Side-chain changes in a minibinder for a fibronectin type-III domain protein

The starting design was a helical minibinder of 66 residues that could not be placed with confidence on its target, a fibronectin type-III domain-containing protein from Bacilli. All structures and outcomes here were computed, not measured, with changes in binding judged by how a prediction model scored each interface.

Target sequence: MLKLHPNAPQKPAIPTNLTGTTTVTQANLTWDDAAGATNYSIYRDGEKVGDSAIASYKDTNLTADTEYSYQVTATNESGESDKSTELKLKTSAGSGK

Starting binder: SSMSRPEFFEELQRLLGAGDPERALLLILNFMRENPDMSPDRMAFLADLADAVRRDVEAQRAAAAQ

The two are predicted to dock like this:
Amino acid sequence: MLKLHPNAPQKPAIPTNLTGTTTVTQANLTWDDAAGATNYSIYRDGEKVGDSAIASYKDTNLTADTEYSYQVTATNESGESDKSTELKLKTSAGSGK
Amino acid sequence: SSMSRPEFFEELQRLLGAGDPERALLLILNFMRENPDMSPDRMAFLADLADAVRRDVEAQRAAAAQ
């Protein structure tokens, strides 16, 4: 069942408009759907921390009063996109008055 | 006119960092009302966030009542 591919295999588009908010120990991320994506990978400070099948992610067990840098990639069977623009968020200081 | 999603999250982050979950909750609910055509997954994400912020409002009120 060999067939001609009119186009090269295509990785998904890079996710855009990565945004979010933090509490003391969590970050809540959302971005725009990437064309061709079947999944997303979430990176924190350069390290992969999770996957999501939808254009949102909740990161947990973060340290209070700490800045984190997030990027997201889109994935499909053809590969993984380049990383999105970096989003920097700082968790709240916690219940300290 | 409605805020963009990045503007909304920037303001939400500011209000939560300032310890004003009551205004943060109102901001979320207004954004959901003003953007009824957003995807079901995004709407559910915001609804869950509103529920978490509502619990912070309740906790803040309980502490103030002592």

The first variant, Q13P, replaced a glutamine in the binder's first helix whose partners were still unknown. The predicted effect was negative, and the binder remained unplaced. Proline lacks the amide hydrogen needed for helical hydrogen bonding, so it may have distorted the helix.

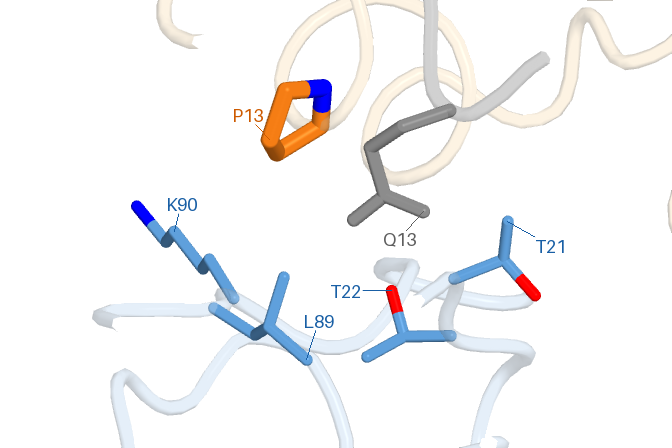
Q13P, with the old side chain in gray, the new one in orange, and target Thr21, Thr22, Leu89 and Lys90 in blue. Dashes in these pictures mark polar contacts in a single prediction; only those that persist from model to model count as bonds in the text.

L16I exchanged a leucine in the same helix, also without assignable contacts, for its isomer. The score was essentially unchanged, and the starting design remained the baseline. No reliable binding mode emerged from this similarly sized hydrocarbon.

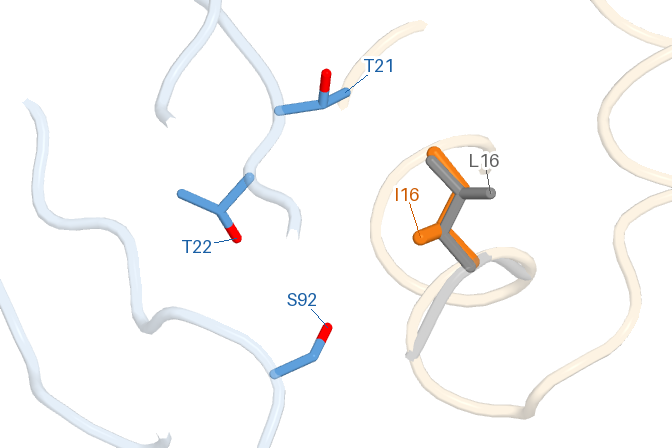
L16I beside target Thr21, Thr22 and Ser92.

L16F put an aromatic ring in place of that leucine. This variant was inferior by the score. Extra bulk may have been unwelcome, although the placement was too uncertain to identify a clash.

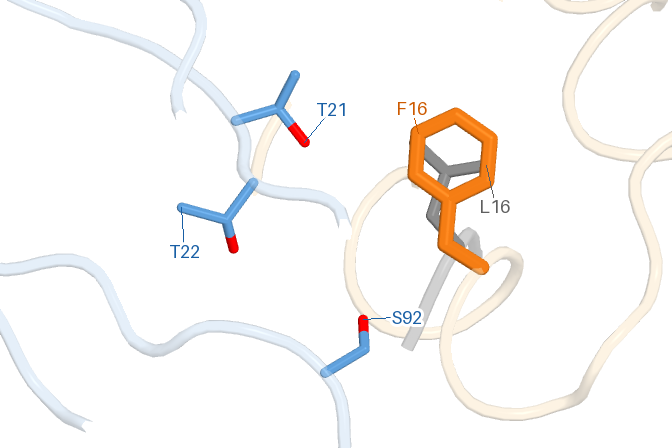
L16F beside target Thr21, Thr22 and Ser92.

In the binder's third helix, D56E lengthened an acidic side chain that had no defined partner. The modelled interface improved, and this variant became the baseline. The binder now had a credible position, with Glu56 resting against target Thr23 and Val24 and hydrogen bonding to the Val24 backbone. The extra methylene perhaps made that loop easier to reach.

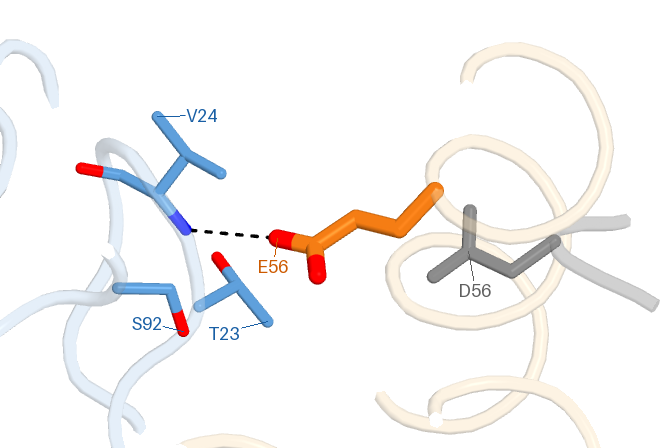
D56E with target Thr23, Val24 and Ser92.

G17Q added a side chain to the first helix, where glycine had made no persistent target contact. The result was a predicted gain, and the mutation was kept. Gln17 lay against target Lys90 and hydrogen bonded to its backbone, while binder Arg5 gained contact with target Trp31. The new amide probably supplied an anchor that glycine could not.

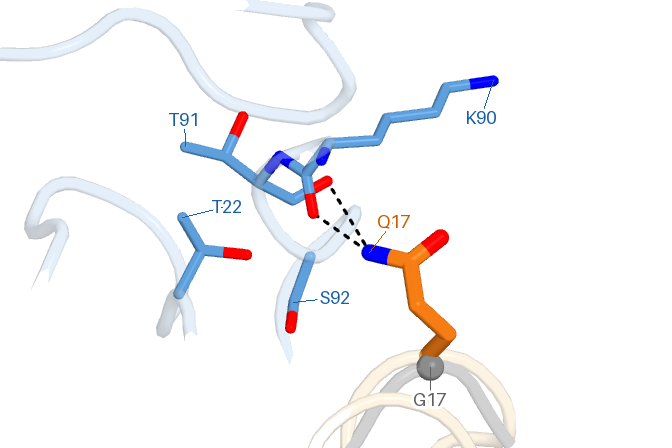
G17Q with target Thr22, Lys90, Thr91 and Ser92.

F45W enlarged a third-helix ring that lay across target Asn28, Leu29, Thr30 and Ser56. The modelled interface deteriorated sharply. The binder no longer had a dependable position, suggesting that the larger indole did not fit where phenylalanine met these strands.

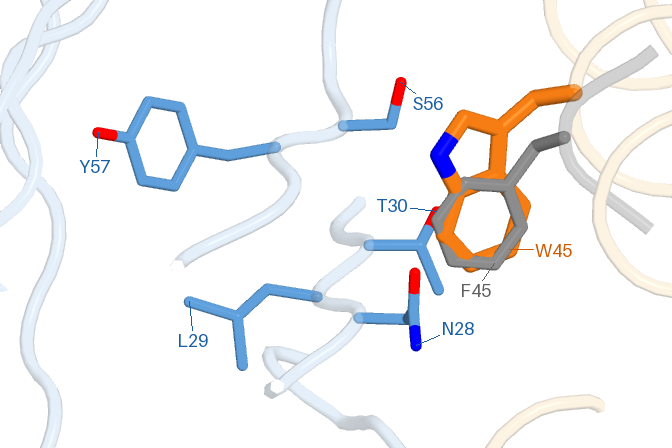
F45W among target Asn28, Leu29, Thr30, Ser56 and Tyr57.

R42V replaced a third-helix arginine that hydrogen bonded to target Thr30 and the Trp31 backbone and formed a salt bridge with Asp32. The predicted loss was large. Valine found no lasting partner, and binder Arg5 lost contacts with target Asn17, Thr30 and Trp31. A short, nonpolar side chain presumably could not sustain this polar network.

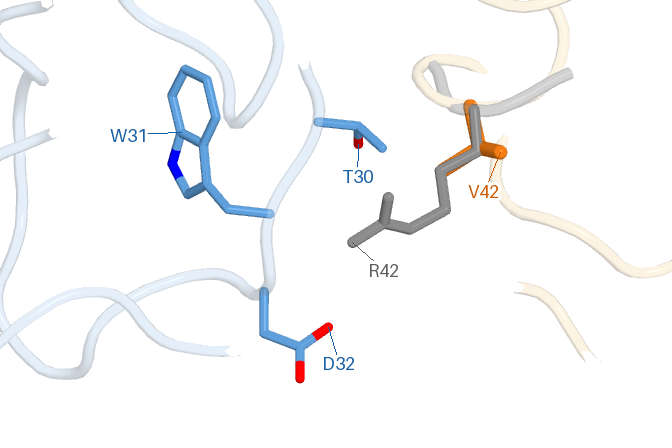
R42V facing target Thr30, Trp31 and Asp32.

L49A trimmed a third-helix leucine that nestled against target Thr21 and Asn28. The mutation was expected to hurt severely. The binder's placement became uncertain, probably because a lone methyl group could not fill the space between the helix and the target's strands.

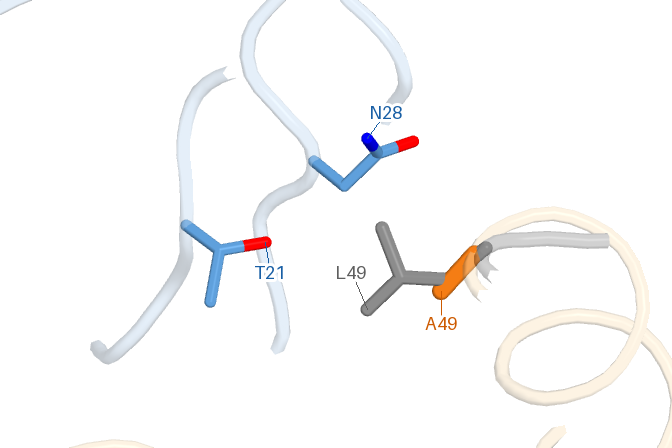
L49A near target Thr21 and Asn28.

Q17D substituted an acid for the glutamine bonded to the backbone of target Lys90. Its predicted effect was strongly negative, and no trustworthy arrangement remained. Aspartate is shorter and, when charged, cannot donate a side-chain hydrogen bond, so it may have faced a backbone carbonyl that it could not satisfy.

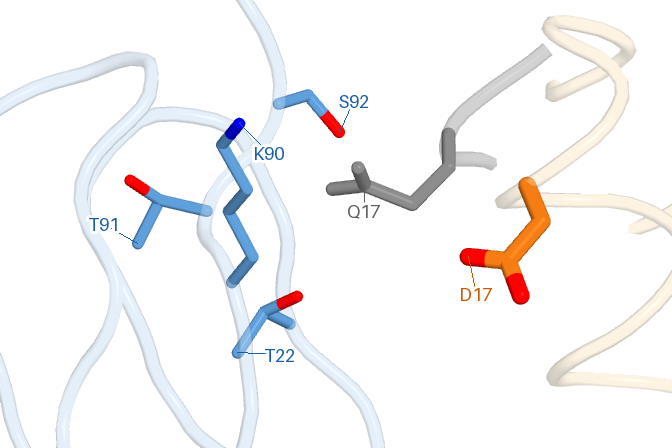
Q17D with target Thr22, Lys90, Thr91 and Ser92.

F8L altered a first-helix phenylalanine that had no consistent contact with the target. This variant was far superior by the score and became the baseline. Leu8 also stayed clear of the target, but other binder residues changed partners. Arg5 exchanged its hydrogen bond to the target Asn17 backbone for bonds to Thr30 and the Trp31 backbone, and binder Arg42 gained a salt bridge with target Asp33. Packing was lost between binder Arg5 and target Trp31, and between binder Phe45 and target Thr30. The benefit was presumably indirect, perhaps through the way the helices settled together.

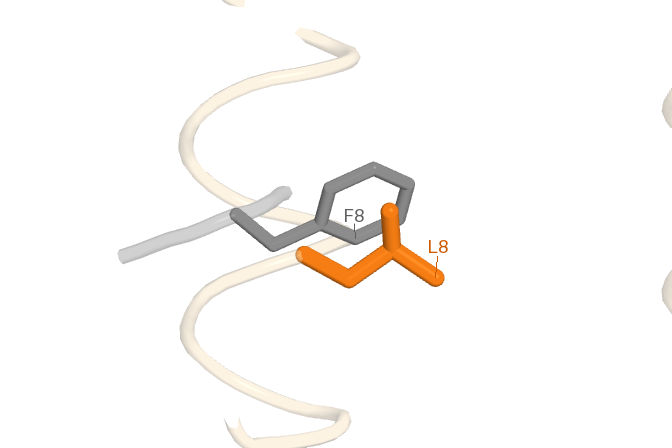
F8L, with no target residue near enough to be drawn.

F9L changed the neighboring phenylalanine, which covered target Thr19, Gly20, Thr21 and Thr30. A predicted loss followed. Leucine kept the other partners but missed Thr30, suggesting that the ring was better at spanning both strands. Elsewhere, binder Phe45 traded target Tyr57 for Thr30, and the salt bridge to target Asp33 disappeared.

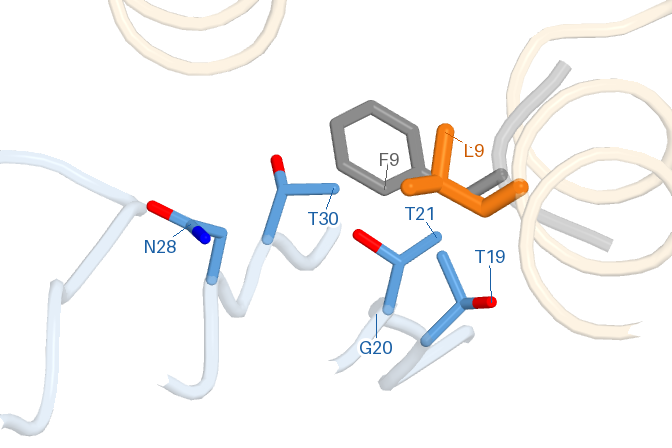
F9L over target Thr19, Gly20, Thr21, Asn28 and Thr30.

D41I replaced a third-helix aspartate that leaned on target Ile54. The modelled interface deteriorated. Isoleucine touched the same residue and added nothing new, so the contacts did not explain why this seemingly natural hydrophobic pairing fared worse.

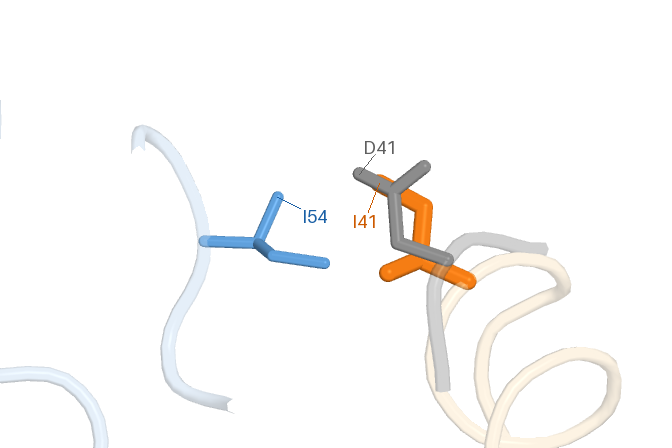
D41I next to target Ile54.

R42K swapped one positive residue for another where arginine bonded to target Thr30, Asp33 and the Trp31 backbone. The change was expected to hurt. Lysine kept the hydrogen bonds and added one to the target Ala55 backbone, but lacked the salt bridge. Among other shifts, binder Arg5 gave up its bonds to target Thr30 and Trp31 and returned to the Asn17 backbone. The broad guanidinium group of Arg42 may have organized this region better than a single amine could.

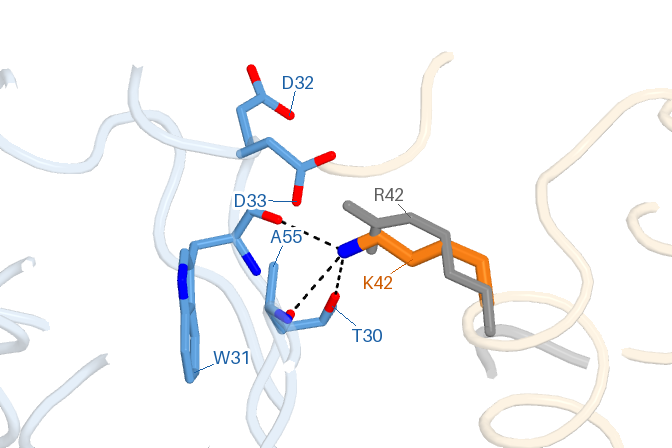
R42K facing target Thr30, Trp31, Asp32, Asp33 and Ala55.

L16S put a small hydroxyl-bearing residue where leucine now touched target Thr21. The predicted gain was large, and the mutation joined the baseline. Ser16 hydrogen bonded to both the side chain and backbone of target Thr22, while the backbones of binder Leu12 and Gln13 gained bonds to target Thr21. Serine probably let the helix approach this polar strand more closely than leucine, isoleucine or phenylalanine allowed.

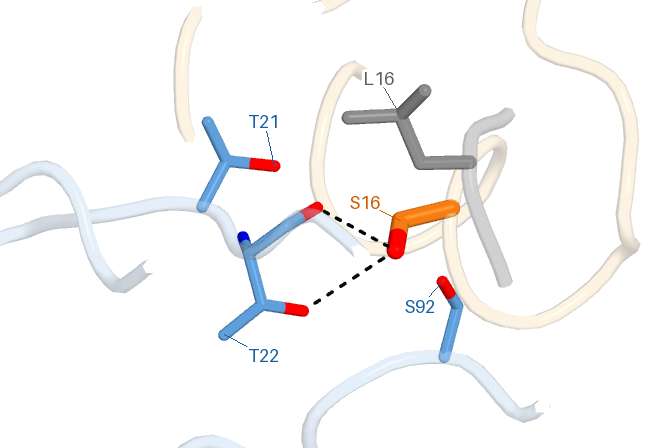
L16S beside target Thr21, Thr22 and Ser92.

F9D introduced a charge in place of the ring then lying on target Gly20, Thr21 and Thr30. By the score, the variant was inferior. Asp9 hydrogen bonded to target Thr19 and the Gly20 backbone but reached neither Thr21 nor Thr30, and binder Arg5 lost its links to target Trp31 and Asp32. The new hydrogen bonds apparently did not compensate for the ring's broad coverage.

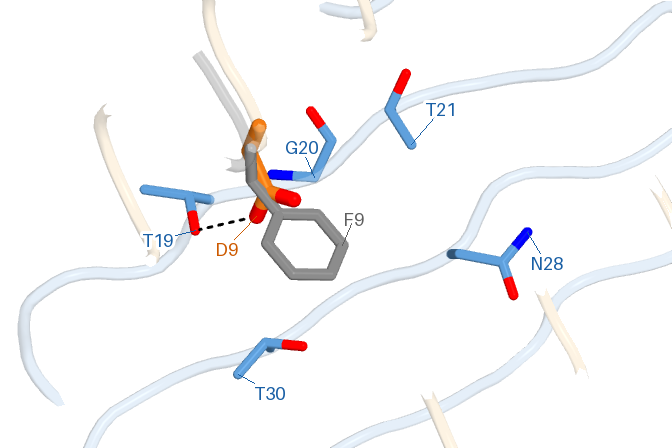
F9D over target Thr19, Gly20, Thr21, Asn28 and Thr30.

E56D restored the original aspartate where glutamate touched target Thr23 and Val24 and bonded to the Val24 backbone. The predicted effect was negative. Aspartate preserved those interactions, while binder Asp48 gained contact with target Lys58 and binder Pro6 left target Asn17. The contacts gave no clear explanation, though reaching the same loop with a shorter side chain may have shifted the binder unfavorably.

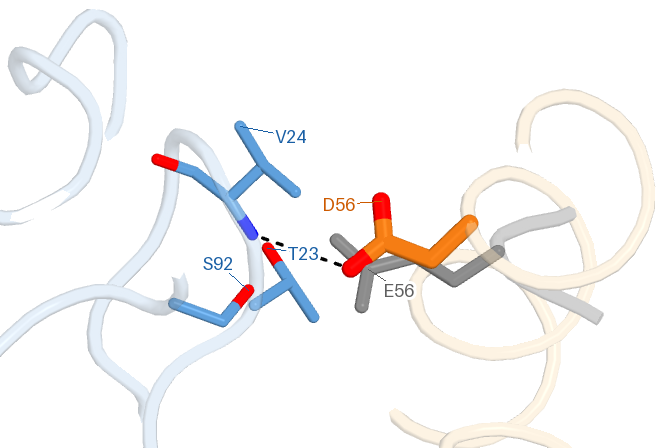
E56D with target Thr23, Val24 and Ser92.

The best design was therefore F8L/L16S/G17Q/D56E. It was far superior to the start by the score, and its interface was predicted with confidence.

Final binder: SSMSRPELFEELQRLSQAGDPERALLLILNFMRENPDMSPDRMAFLADLADAVRREVEAQRAAAAQ

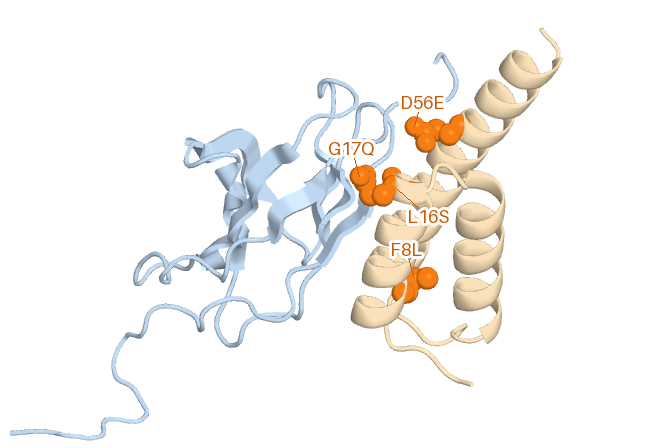
The whole final complex, with the target in pale blue, the binder in pale orange and the F8L/L16S/G17Q/D56E side chains as orange spheres.

Overall, the predictions favored a binder that laid its first and third helices across the target's strands, combining hydrophobic packing with hydrogen bonds to exposed backbone. The packing called for phenylalanine at position 9, over target Gly20, Thr21 and Thr30, phenylalanine at 45, over Asn28, Leu29, Ser56 and Tyr57, and leucine at 49, against Thr21 and Asn28. Away from the target, leucine was preferred to phenylalanine at 8.

The favored polar residues were a small serine at 16 for target Thr22, glutamine at 17 for the Lys90 backbone, arginine at 42 for Thr30 and the Trp31 backbone, and glutamate at 56 for the Val24 backbone. Binder Gln13 also bonded to target Thr21, Thr22 and Lys90. Binder Arg5 and Asp48 formed salt bridges with target Asp32 and Lys58, respectively, although neither was varied. The predictions argued against proline at 13, bulk at 16, leucine or aspartate at 9, aspartate at 17 or 56, and isoleucine at 41, as well as valine or lysine at 42, a larger ring at 45 and a truncated side chain at 49.